Walking an antibody Fv across the surface of HypC

The binder covers one face of a small target protein, where a greasy patch on its strands lies beside a helix and is rimmed by charged and polar residues. The target is HypC from Clostridia, a hydrogenase isoenzymes formation protein that helps assemble the metal center of hydrogenases. The binder is an antibody Fv, a heavy and a light variable domain. Residues are numbered sequentially along each chain, not by an antibody scheme.

Target sequence (HypC): MCIAVPVKVLSVYENEALIEFSGIKKKVNTSLIDNLKVGDYVLLHAGCAIEKVDKYKAEETLKLFNIISEEM

Starting design, heavy and light chains: VH: EVQLVESGGGLVQPGGSLRLSCAASGFDLYMWALHWVRQAPGQGLEWVAYIMPLLDDTSYADSVKGRFTISADTSKNTAYLQMNSLRAEDTAVYYCARDRGFFGFPGHKNGLLYWGQGTLVTVSS VL: DIQMTQSPSSLSASVGDRVTITCRASQSIYINLAWYQQKPGKAPKLLIYSASSLQSGVPSRFSGSRSGTDFTLTISSLQPEDFATYYCQQQGSDDNEITFGQGTKVEIK

Structure prediction before any mutation:
Amino acid sequence: MCIAVPVKVLSVYENEALIEFSGIKKKVNTSLIDNLKVGDYVLLHAGCAIEKVDKYKAEETLKLFNIISEEM
Amino acid sequence: EVQLVESGGGLVQPGGSLRLSCAASGFDLYMWALHWVRQAPGQGLEWVAYIMPLLDDTSYADSVKGRFTISADTSKNTAYLQMNSLRAEDTAVYYCARDRGFFGFPGHKNGLLYWGQGTLVTVSS
Amino acid sequence: DIQMTQSPSSLSASVGDRVTITCRASQSIYINLAWYQQKPGKAPKLLIYSASSLQSGVPSRFSGSRSGTDFTLTISSLQPEDFATYYCQQQGSDDNEITFGQGTKVEIK
Repeated sequence: MCIAVPVKVLSVYENEALIEFSGIKKKVNTSLIDNLKVGDYVLLHAGCAIEKVDKYKAEETLKLFNIISEEM
Repeated sequence: EVQLVESGGGLVQPGGSLRLSCAASGFDLYMWALHWVRQAPGQGLEWVAYIMPLLDDTSYADSVKGRFTISADTSKNTAYLQMNSLRAEDTAVYYCARDRGFFGFPGHKNGLLYWGQGTLVTVSS
Repeated sequence: DIQMTQSPSSLSASVGDRVTITCRASQSIYINLAWYQQKPGKAPKLLIYSASSLQSGVPSRFSGSRSGTDFTLTISSLQPEDFATYYCQQQGSDDNEITFGQGTKVEIK
């Protein structure tokens, strides 16, 4: 099941952003997103950033994913 | 409860192939890096590869590049290590492992908390 | 590539001794270092993460410290169950790959 996951942006480049998740850093394509800034959250789907998300909603979603994963 | 269970180890001749499986439970493999680590008899730990399905990202140790392929089937919550062109020096116990996470969040480099029991691969004539 | 130099390769000690094991990184890895204990026939067990944080369920006689690129695991009073092999492990801030030190075998004197 493919799901979109919010991740925090650590660095911004022309058409890419650096993110870190599960101890893995990677530049992901952000060409679909305007005005991206360090500290913003983006939704990742299949290795691509598809939109910005509200920080509060992103952090709540990450808590739910983490809670669900710990209970599985 | 987070669990990792390796399978698929066995005896294989040099030049042969073998596919290892790492069945994960208690977490969604899609959102976590999964690592393979091996240990030759009487030797230290050697990192082999990771797969991070969310990021569509893999990486391999130089000793196995071009011969091993890591993959995942997230619908089965299982990772695989396809080992081709096997050599005697690939003889080892193969573990899969997942990082600890930070306060239950993925993200920081916090060591490998969860390990499987290991599966033995012996490459011998 | 980040190299980890772990020392000593082995040591002999008695129950109650203070034991110190060292890892040096070839370049800065910040606090991204973990320590593991491994007994024969078993998977490694995480002891210390982020250089100095004690994993839940690990006895307080284990501690970790950092000075620059030098990292130390200390067992304040060695117990019979601590005779094992210990490994450090890094995953540097810009490197997603993992490197283990070569291990330190702690044996009964």

In the starting model, the heavy chain does most of the work. Heavy Met31, Ala33, Tyr50, Met52, Leu54 and Leu55 lie against target Val5, Ile19, Phe21, Ile24, Leu44 and Phe65. Heavy Phe105 rests on target Leu62 and Lys63, and heavy Lys109 forms a salt bridge with target Glu20. The light chain adds a polar edge, with Gln91, Ser93 and Asn96 along target Gly23 to Lys25. Structures and outcomes alike are computed: a model predicted whether each change helps or hurts binding, and no experiment has checked it.

The first variant is heavy Met31Ile, in CDR-H1. By the model, it is much less likely to bind than the starting design, which remains the running best. Met31 packs against target Val5 and Phe65. The variant has no reliably modelled position, so its new contacts are unknown. Isoleucine is also greasy but shorter, and may fill this space less well in the starting arrangement.

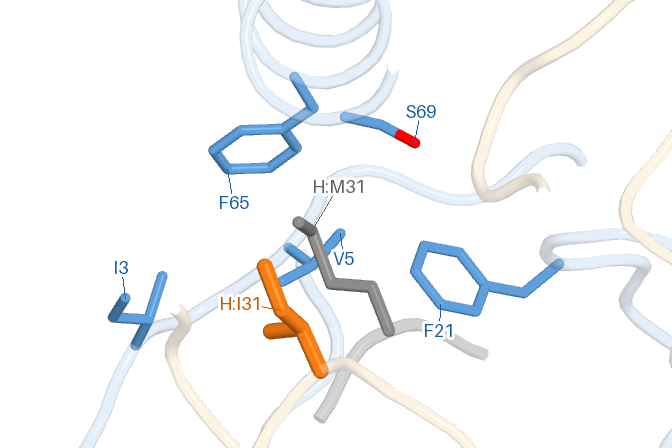
Heavy Met31Ile near target Ile3, Val5, Phe21, Phe65 and Ser69, with the old side chain in gray, the new one in orange and target residues in blue. The close-ups each come from a single predicted structure, whose polar contacts are dashed; only those that persist from model to model count as bonds in the text.

Next comes heavy Leu54Phe, in CDR-H2. The change is predicted to be harmful, so leucine stays. Leu54 nestles among target Val5, Phe21 and Leu44, all greasy. Phenylalanine is greasy too, but larger, which suggests that size rather than polarity is the difficulty. The model does not place the variant dependably enough to show what replaces the old contacts.

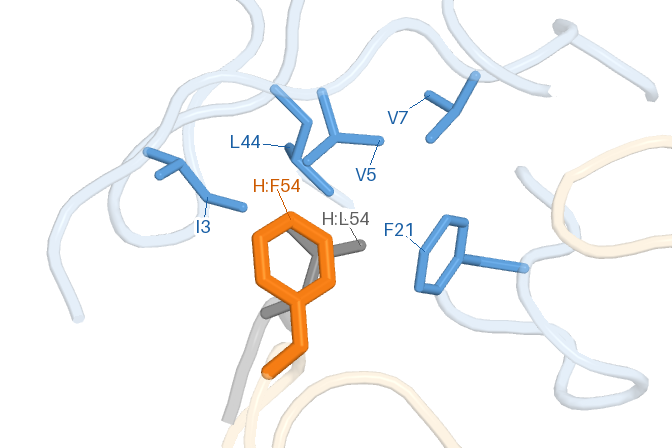
Heavy Leu54Phe beside target Ile3, Val5, Val7, Phe21 and Leu44.

Heavy Asp99Glu, in CDR-H3, keeps the negative charge and lengthens the side chain. It is much less likely to bind, by the model, and is not carried forward. Asp99 hydrogen-bonds to target Ser22 and packs against it. Since the charge is unchanged, the extra length is the likelier problem, though the variant's own contacts cannot be read from an uncertain model.

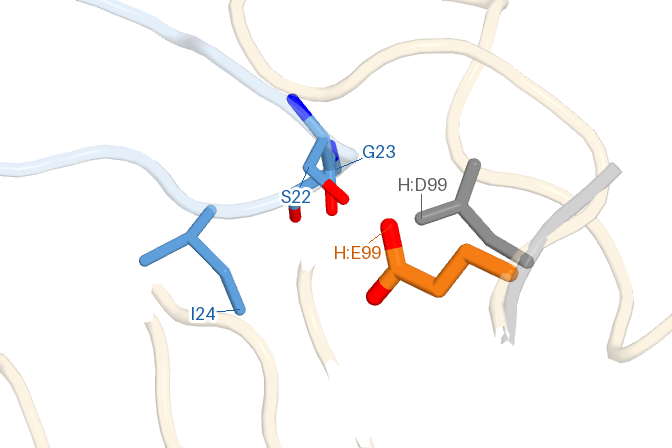
Heavy Asp99Glu, laid onto the earlier design's pose, with target Ser22, Gly23 and Ile24.

Heavy Leu55Tyr changes the neighbor of Leu54 in CDR-H2. The model predicts it to be strongly harmful, and the running best is unchanged. Leu55 packs on target Ile19, Ile24 and Lys26, while its backbone hydrogen-bonds to Lys26. Tyrosine is bulkier and carries a polar hydroxyl, a plausible mismatch for a spot that holds a compact greasy side chain. Where the tyrosine would settle is not clear.

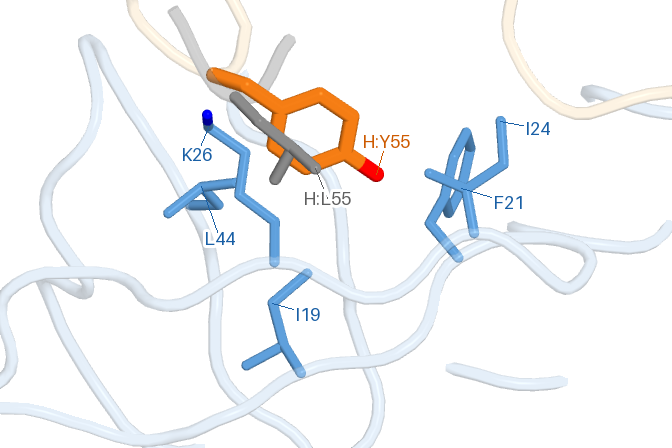
Heavy Leu55Tyr near target Ile19, Phe21, Ile24, Lys26 and Leu44.

The next variant joins two chains: heavy Leu54Ile/light Asn96Val. It is far less likely to bind, by the model, and neither change is kept. Leu54 has the greasy contacts described above. Light Asn96, in CDR-L3, packs on target Ile24, and its side chain hydrogen-bonds to the backbone of target Lys25. Valine's side chain cannot make that bond, which may contribute, but the pair cannot be separated and the new interface is unresolved.

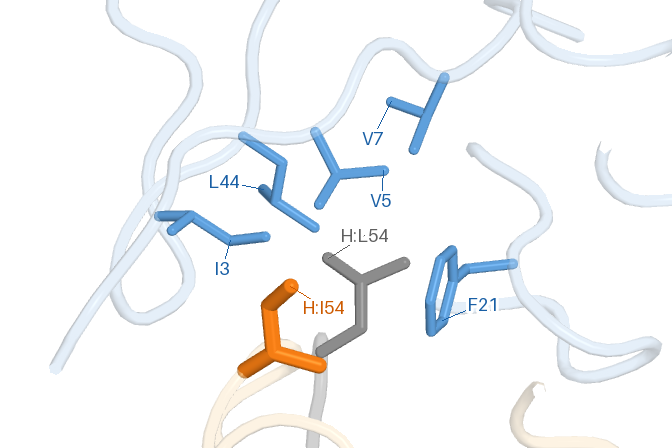
Heavy Leu54Ile beside target Ile3, Val5, Val7, Phe21 and Leu44.

Heavy Phe27Ile/light Asn96Thr follows. This pair is predicted to be very harmful, and the starting design stands. Phe27, in CDR-H1, only grazes target Ser69, whereas Asn96 has the packing and hydrogen bond just described. Threonine is polar but smaller, so it may not replace asparagine fully. With no dependable model of the variant, that remains a guess, and Phe27Ile may share the blame.

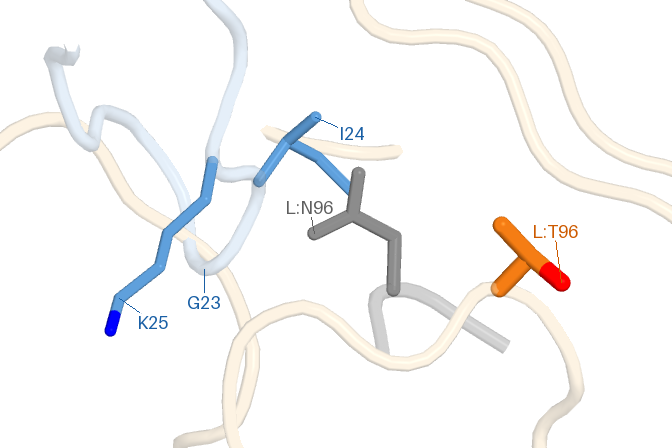
Light Asn96Thr, laid onto the earlier design's pose, with target Gly23, Ile24 and Lys25.

Heavy Gly104Val/Gly107Ile puts larger side chains at two glycines in CDR-H3. By the model, the variant is much less likely to bind, so both glycines remain. Gly104 has no lasting contact with the target, and Gly107 makes only slight contact with target Glu20. Little direct contact is therefore at stake; the added bulk may disturb the loop or its fit, but the variant's position is too uncertain to tell.

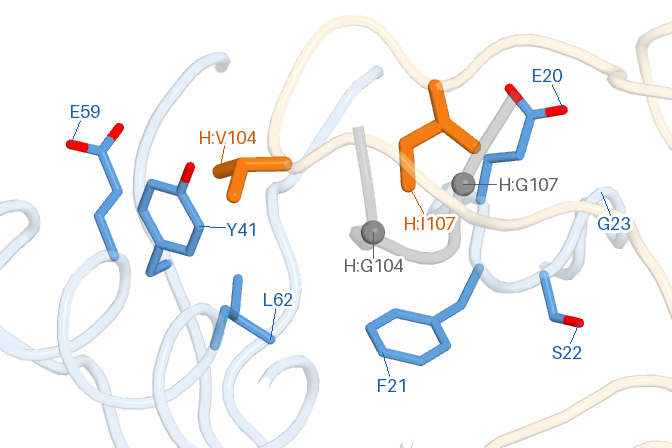
Heavy Gly104Val and Gly107Ile, laid onto the earlier design's pose, with target Glu20, Phe21, Ser22, Gly23, Tyr41, Glu59 and Leu62.

Another pair is heavy Asp56Trp/light Asn96Glu. The model predicts a large loss, and the running best does not change. Asp56, in CDR-H2, hydrogen-bonds to target Lys26 through its backbone, so its side chain is not what makes that contact. Tryptophan is much bulkier and may not fit easily. Asn96Glu also adds a negative charge at the light-chain edge, and neither effect can be isolated or seen in a trustworthy pose.

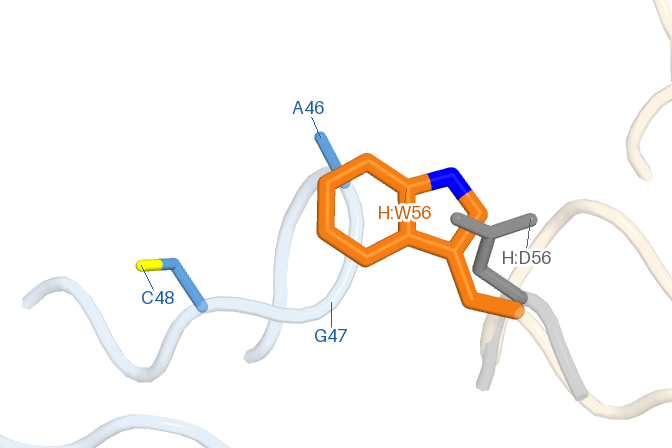
Heavy Asp56Trp near target Ala46, Gly47 and Cys48.

Heavy Met31Ile returns, now joined by light Gln91Glu. The pair is much less likely to bind, by the model, and is set aside. Gln91, in CDR-L3, uses its side chain to hydrogen-bond to the backbone of target Gly23; glutamate is similar in size but negatively charged. Because Met31Ile alone was already predicted to be very harmful in this design, the result says little about Glu91. The new contacts are again undetermined.

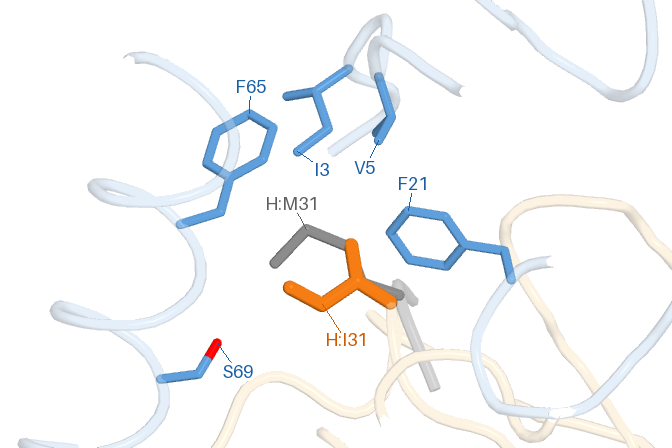
Heavy Met31Ile, laid onto the earlier design's pose, with target Ile3, Val5, Phe21, Phe65 and Ser69.

Heavy Tyr30Met/light Gln91Ile is next. It is predicted to be severely harmful, leaving the starting design in place. Tyr30, in CDR-H1, packs on target Ile3, and Gln91 bonds to the backbone of Gly23. Isoleucine's side chain cannot form that hydrogen bond, a likely cost. Methionine remains greasy but loses the aromatic ring. The two effects cannot be divided, nor are the variant's contacts known.

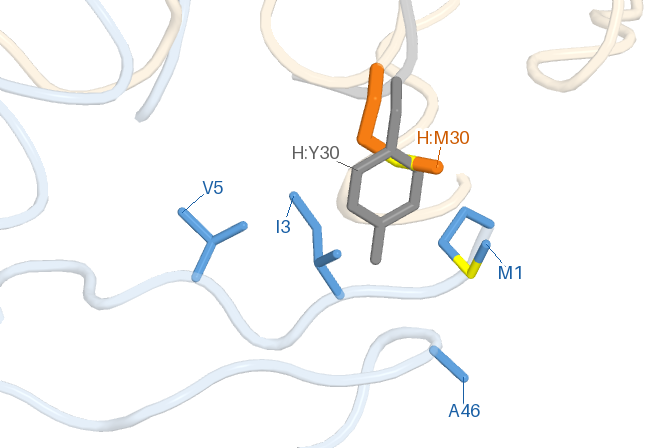
Heavy Tyr30Met, laid onto the earlier design's pose, with target Met1, Ile3, Val5 and Ala46.

Heavy Asp99Asn/Phe102Ile changes two CDR-H3 residues. The variant is more likely to bind, by the model, and both changes enter the running best. Asn99 hydrogen-bonds to target Ser22 and to its backbone. Ile102 packs on target Phe21 and Phe65, with its backbone bonded to Asn66, where Phe102 had no steady contact. The whole pose shifts: heavy Phe103 gains target Glu59, Leu62 and Lys63, while Met31 loses Val5, Leu54 loses Leu44 and Lys109 loses its bond to Gly23. A smaller greasy residue at 102 may suit this new pose, but credit stays with the pair.

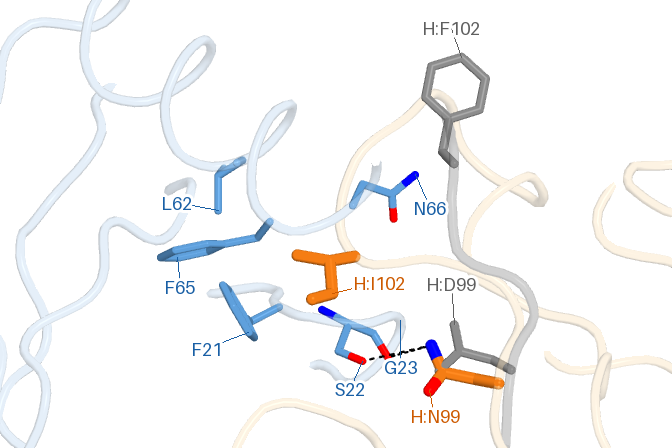
Heavy Asp99Asn and Phe102Ile, with the old binder laid onto the new pose, near target Phe21, Ser22, Gly23, Leu62, Phe65 and Asn66.

Heavy Phe103Ile now acts on the residue beside Ile102. It is predicted to be helpful and becomes part of the running best. Phe103 packs on target Glu59, Leu62 and Lys63; Ile103 instead meets Phe21, Phe65 and Asn66, and its backbone hydrogen-bonds to Asn66. The pose shifts again. Heavy Gly26 and Asp28 gain contacts with target Met72, and Asp28 also gains one with Ser69. Trp32 leaves Ser69, Met52 leaves Ser22, and Asn99 loses its bond to the Ser22 backbone. The greasy contact with the two phenylalanines may favor isoleucine here.

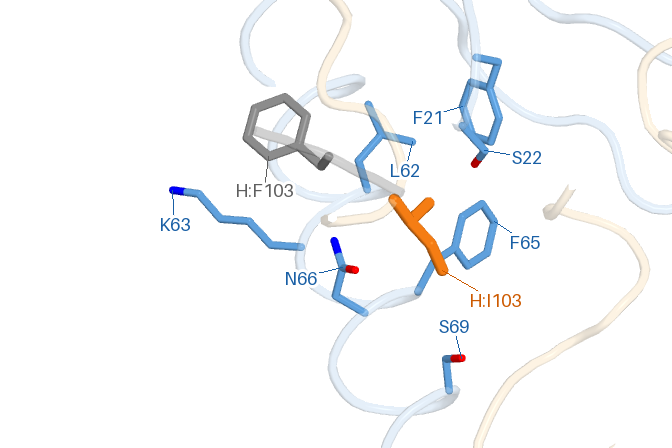
Heavy Phe103Ile near target Phe21, Ser22, Leu62, Lys63, Phe65, Asn66 and Ser69.

Heavy Met31Ile/light Asp94Tyr is tried on this new design. The pair is less likely to bind, by the model, and is not kept. Met31 now packs on target Val5, Phe21 and Phe65 and bonds to Ser22 through its backbone; Ile31 retains only Phe65. Light Asp94, in CDR-L3, has just a glancing contact with target Lys25, and Tyr94 has no steady one. The pose shifts, costing Gly26 and Asp28 their contacts with Met72 and Ser69, although heavy Ala33 and light Gln91 gain hydrogen bonds. Isoleucine's shorter reach may matter, but the changes came together.

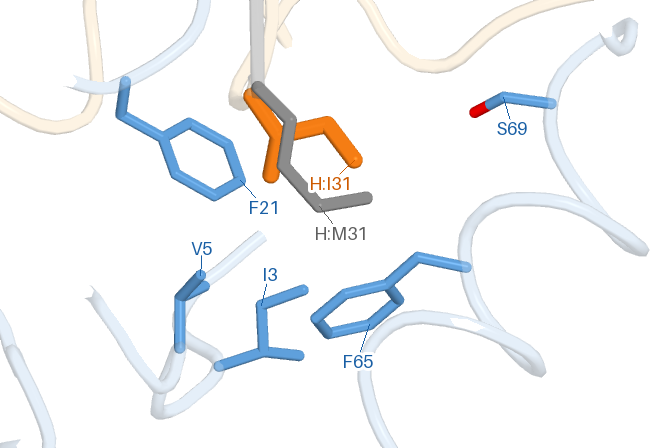
Heavy Met31Ile near target Ile3, Val5, Phe21, Phe65 and Ser69.

Heavy Ile103Phe/Gly111Ala restores phenylalanine at 103 and adds a methyl group elsewhere in CDR-H3. It is predicted to be helpful, and both changes are carried forward. Phe103 regains target Glu59, Leu62 and Lys63 in exchange for Phe21, Phe65 and Asn66. Trp32 returns to Ser69, Met52 to Ser22, and Asn99 recovers its bond to the Ser22 backbone, while the Gly26 bond to Met72 is lost. Neither Gly111 nor Ala111 has steady contact with the target. Yet this design differs from the one before Phe103Ile only by Gly111Ala, and the model favors it over that design too, so alanine appears helpful in this setting for reasons the contacts do not show.

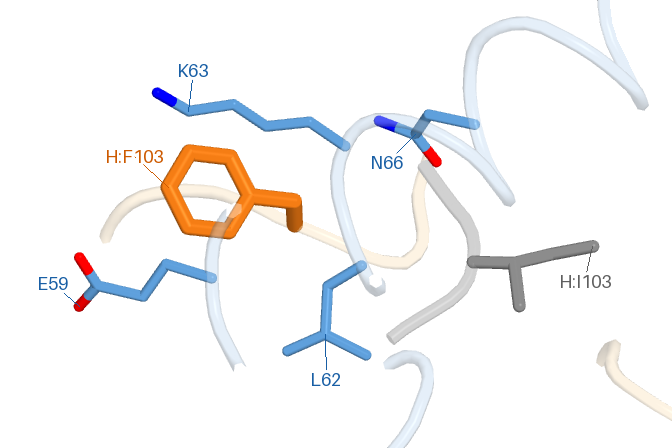
Heavy Ile103Phe, with the old binder laid onto the new pose, near target Glu59, Leu62, Lys63 and Asn66.

The pair heavy Met31Ile/light Asp94Tyr is repeated on the updated design. By the model, it is now much less likely to bind, so Met31 and Asp94 stay. Ile31 still packs on target Phe21 and Phe65, but the backbone bond to Ser22 is gone. Asp94 packs on target Leu18 and forms a salt bridge with Lys25, while Tyr94 only brushes Lys25. Tyrosine lacks the negative charge needed for that bridge, a possible part of the loss. New contacts from heavy Leu55 and Asp56 and light Ser93 do not offset it in the prediction.

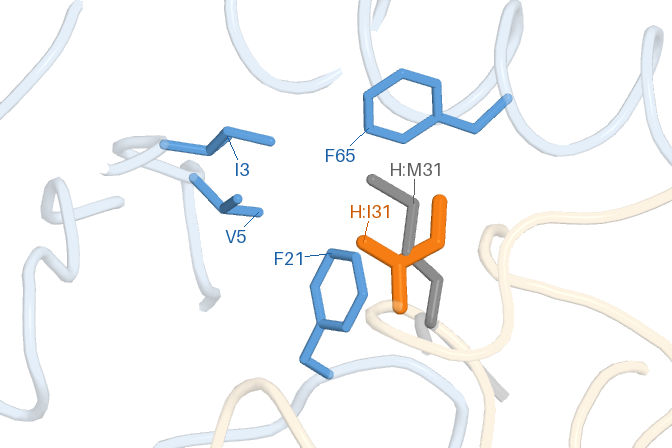
Heavy Met31Ile near target Ile3, Val5, Phe21 and Phe65.

Light Asp95Thr changes the next residue in CDR-L3. It is predicted to be harmless, with no clear gain, so Asp95 stays in the running best. Asp95 has no steady target contact, and Thr95 only skims Lys25. The Asp94 salt bridge with Lys25 disappears, while the Ser93 backbone gains a hydrogen bond to the same lysine. That exchange may balance out, and it suggests that losing the salt bridge alone need not be costly.

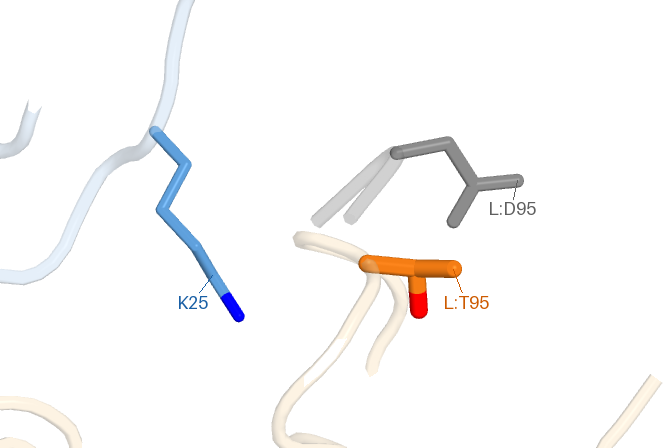
Light Asp95Thr near target Lys25.

Heavy Met31Ile/His108Ser brings isoleucine back with a different partner. The pair is expected to be harmless, about level with the running best, which is left as it was. Ile31 packs on target Phe21 and Phe65 and keeps the backbone bond to Ser22. Residue 108 has no steady target contact as either histidine or serine. The preserved contacts may explain why isoleucine is tolerated here, though an influence from Ser108 cannot be excluded.

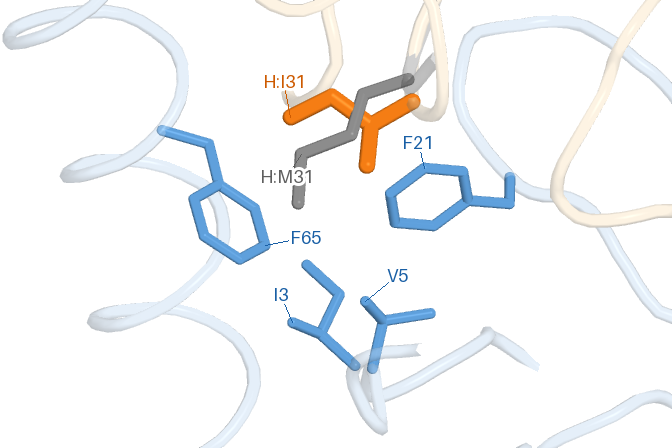
Heavy Met31Ile near target Ile3, Val5, Phe21 and Phe65.

The overall best is therefore the design carrying heavy Asp99Asn/Phe102Ile/Gly111Ala, with the original Phe103. The model rates it far more likely to bind than the starting design, but is only moderately confident in the interface.

Final design, heavy and light chains: VH: EVQLVESGGGLVQPGGSLRLSCAASGFDLYMWALHWVRQAPGQGLEWVAYIMPLLDDTSYADSVKGRFTISADTSKNTAYLQMNSLRAEDTAVYYCARNRGIFGFPGHKNALLYWGQGTLVTVSS VL: DIQMTQSPSSLSASVGDRVTITCRASQSIYINLAWYQQKPGKAPKLLIYSASSLQSGVPSRFSGSRSGTDFTLTISSLQPEDFATYYCQQQGSDDNEITFGQGTKVEIK

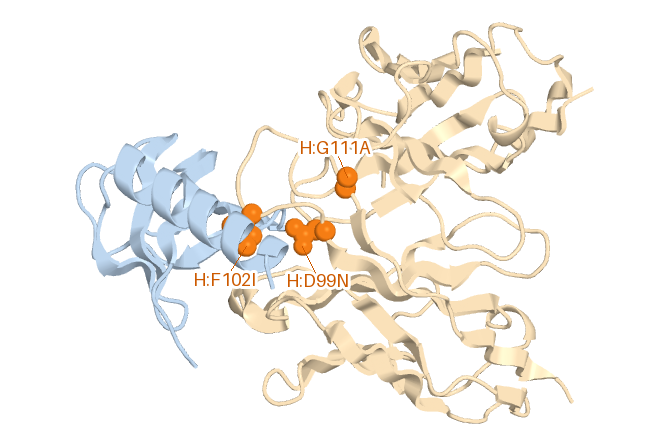
The whole final complex, with the target in pale blue, the binder in pale orange and the side chains that differ from the start as orange spheres.

What does this target want from a binder? The predictions favor a compact greasy surface on the heavy chain, facing target Val5, Phe21, Ile24 and Phe65. Leu54 and Leu55 belong to it, and the larger aromatic residues tried there, each alone, are predicted to be harmful. Met31 is the safer choice at its position, but isoleucine's effect depends on the surrounding design. In CDR-H3, the predictions favor a short polar residue at 99, facing Ser22: glutamate looks too long, while asparagine does well together with Ile102. Ile102 supplies greasy contact with Phe21, Leu62 and Phe65. Position 103 accepts either phenylalanine or isoleucine, each using a different part of the target.

Charge matters at the rim, where heavy Lys109 pairs with target Glu20, heavy Arg98 with Glu70 and light Asp94 with Lys25. The first two were never varied, and the third may be dispensable. On the light chain, the predictions favor keeping Asn96 and Gln91, whose side chains can bond to the target's backbone, although every replacement was tried alongside another change. The same caution covers bulk at Gly104 and Gly107, best avoided as a pair. Finally, Gly111Ala is a reminder that a residue without steady contact can still matter to the prediction.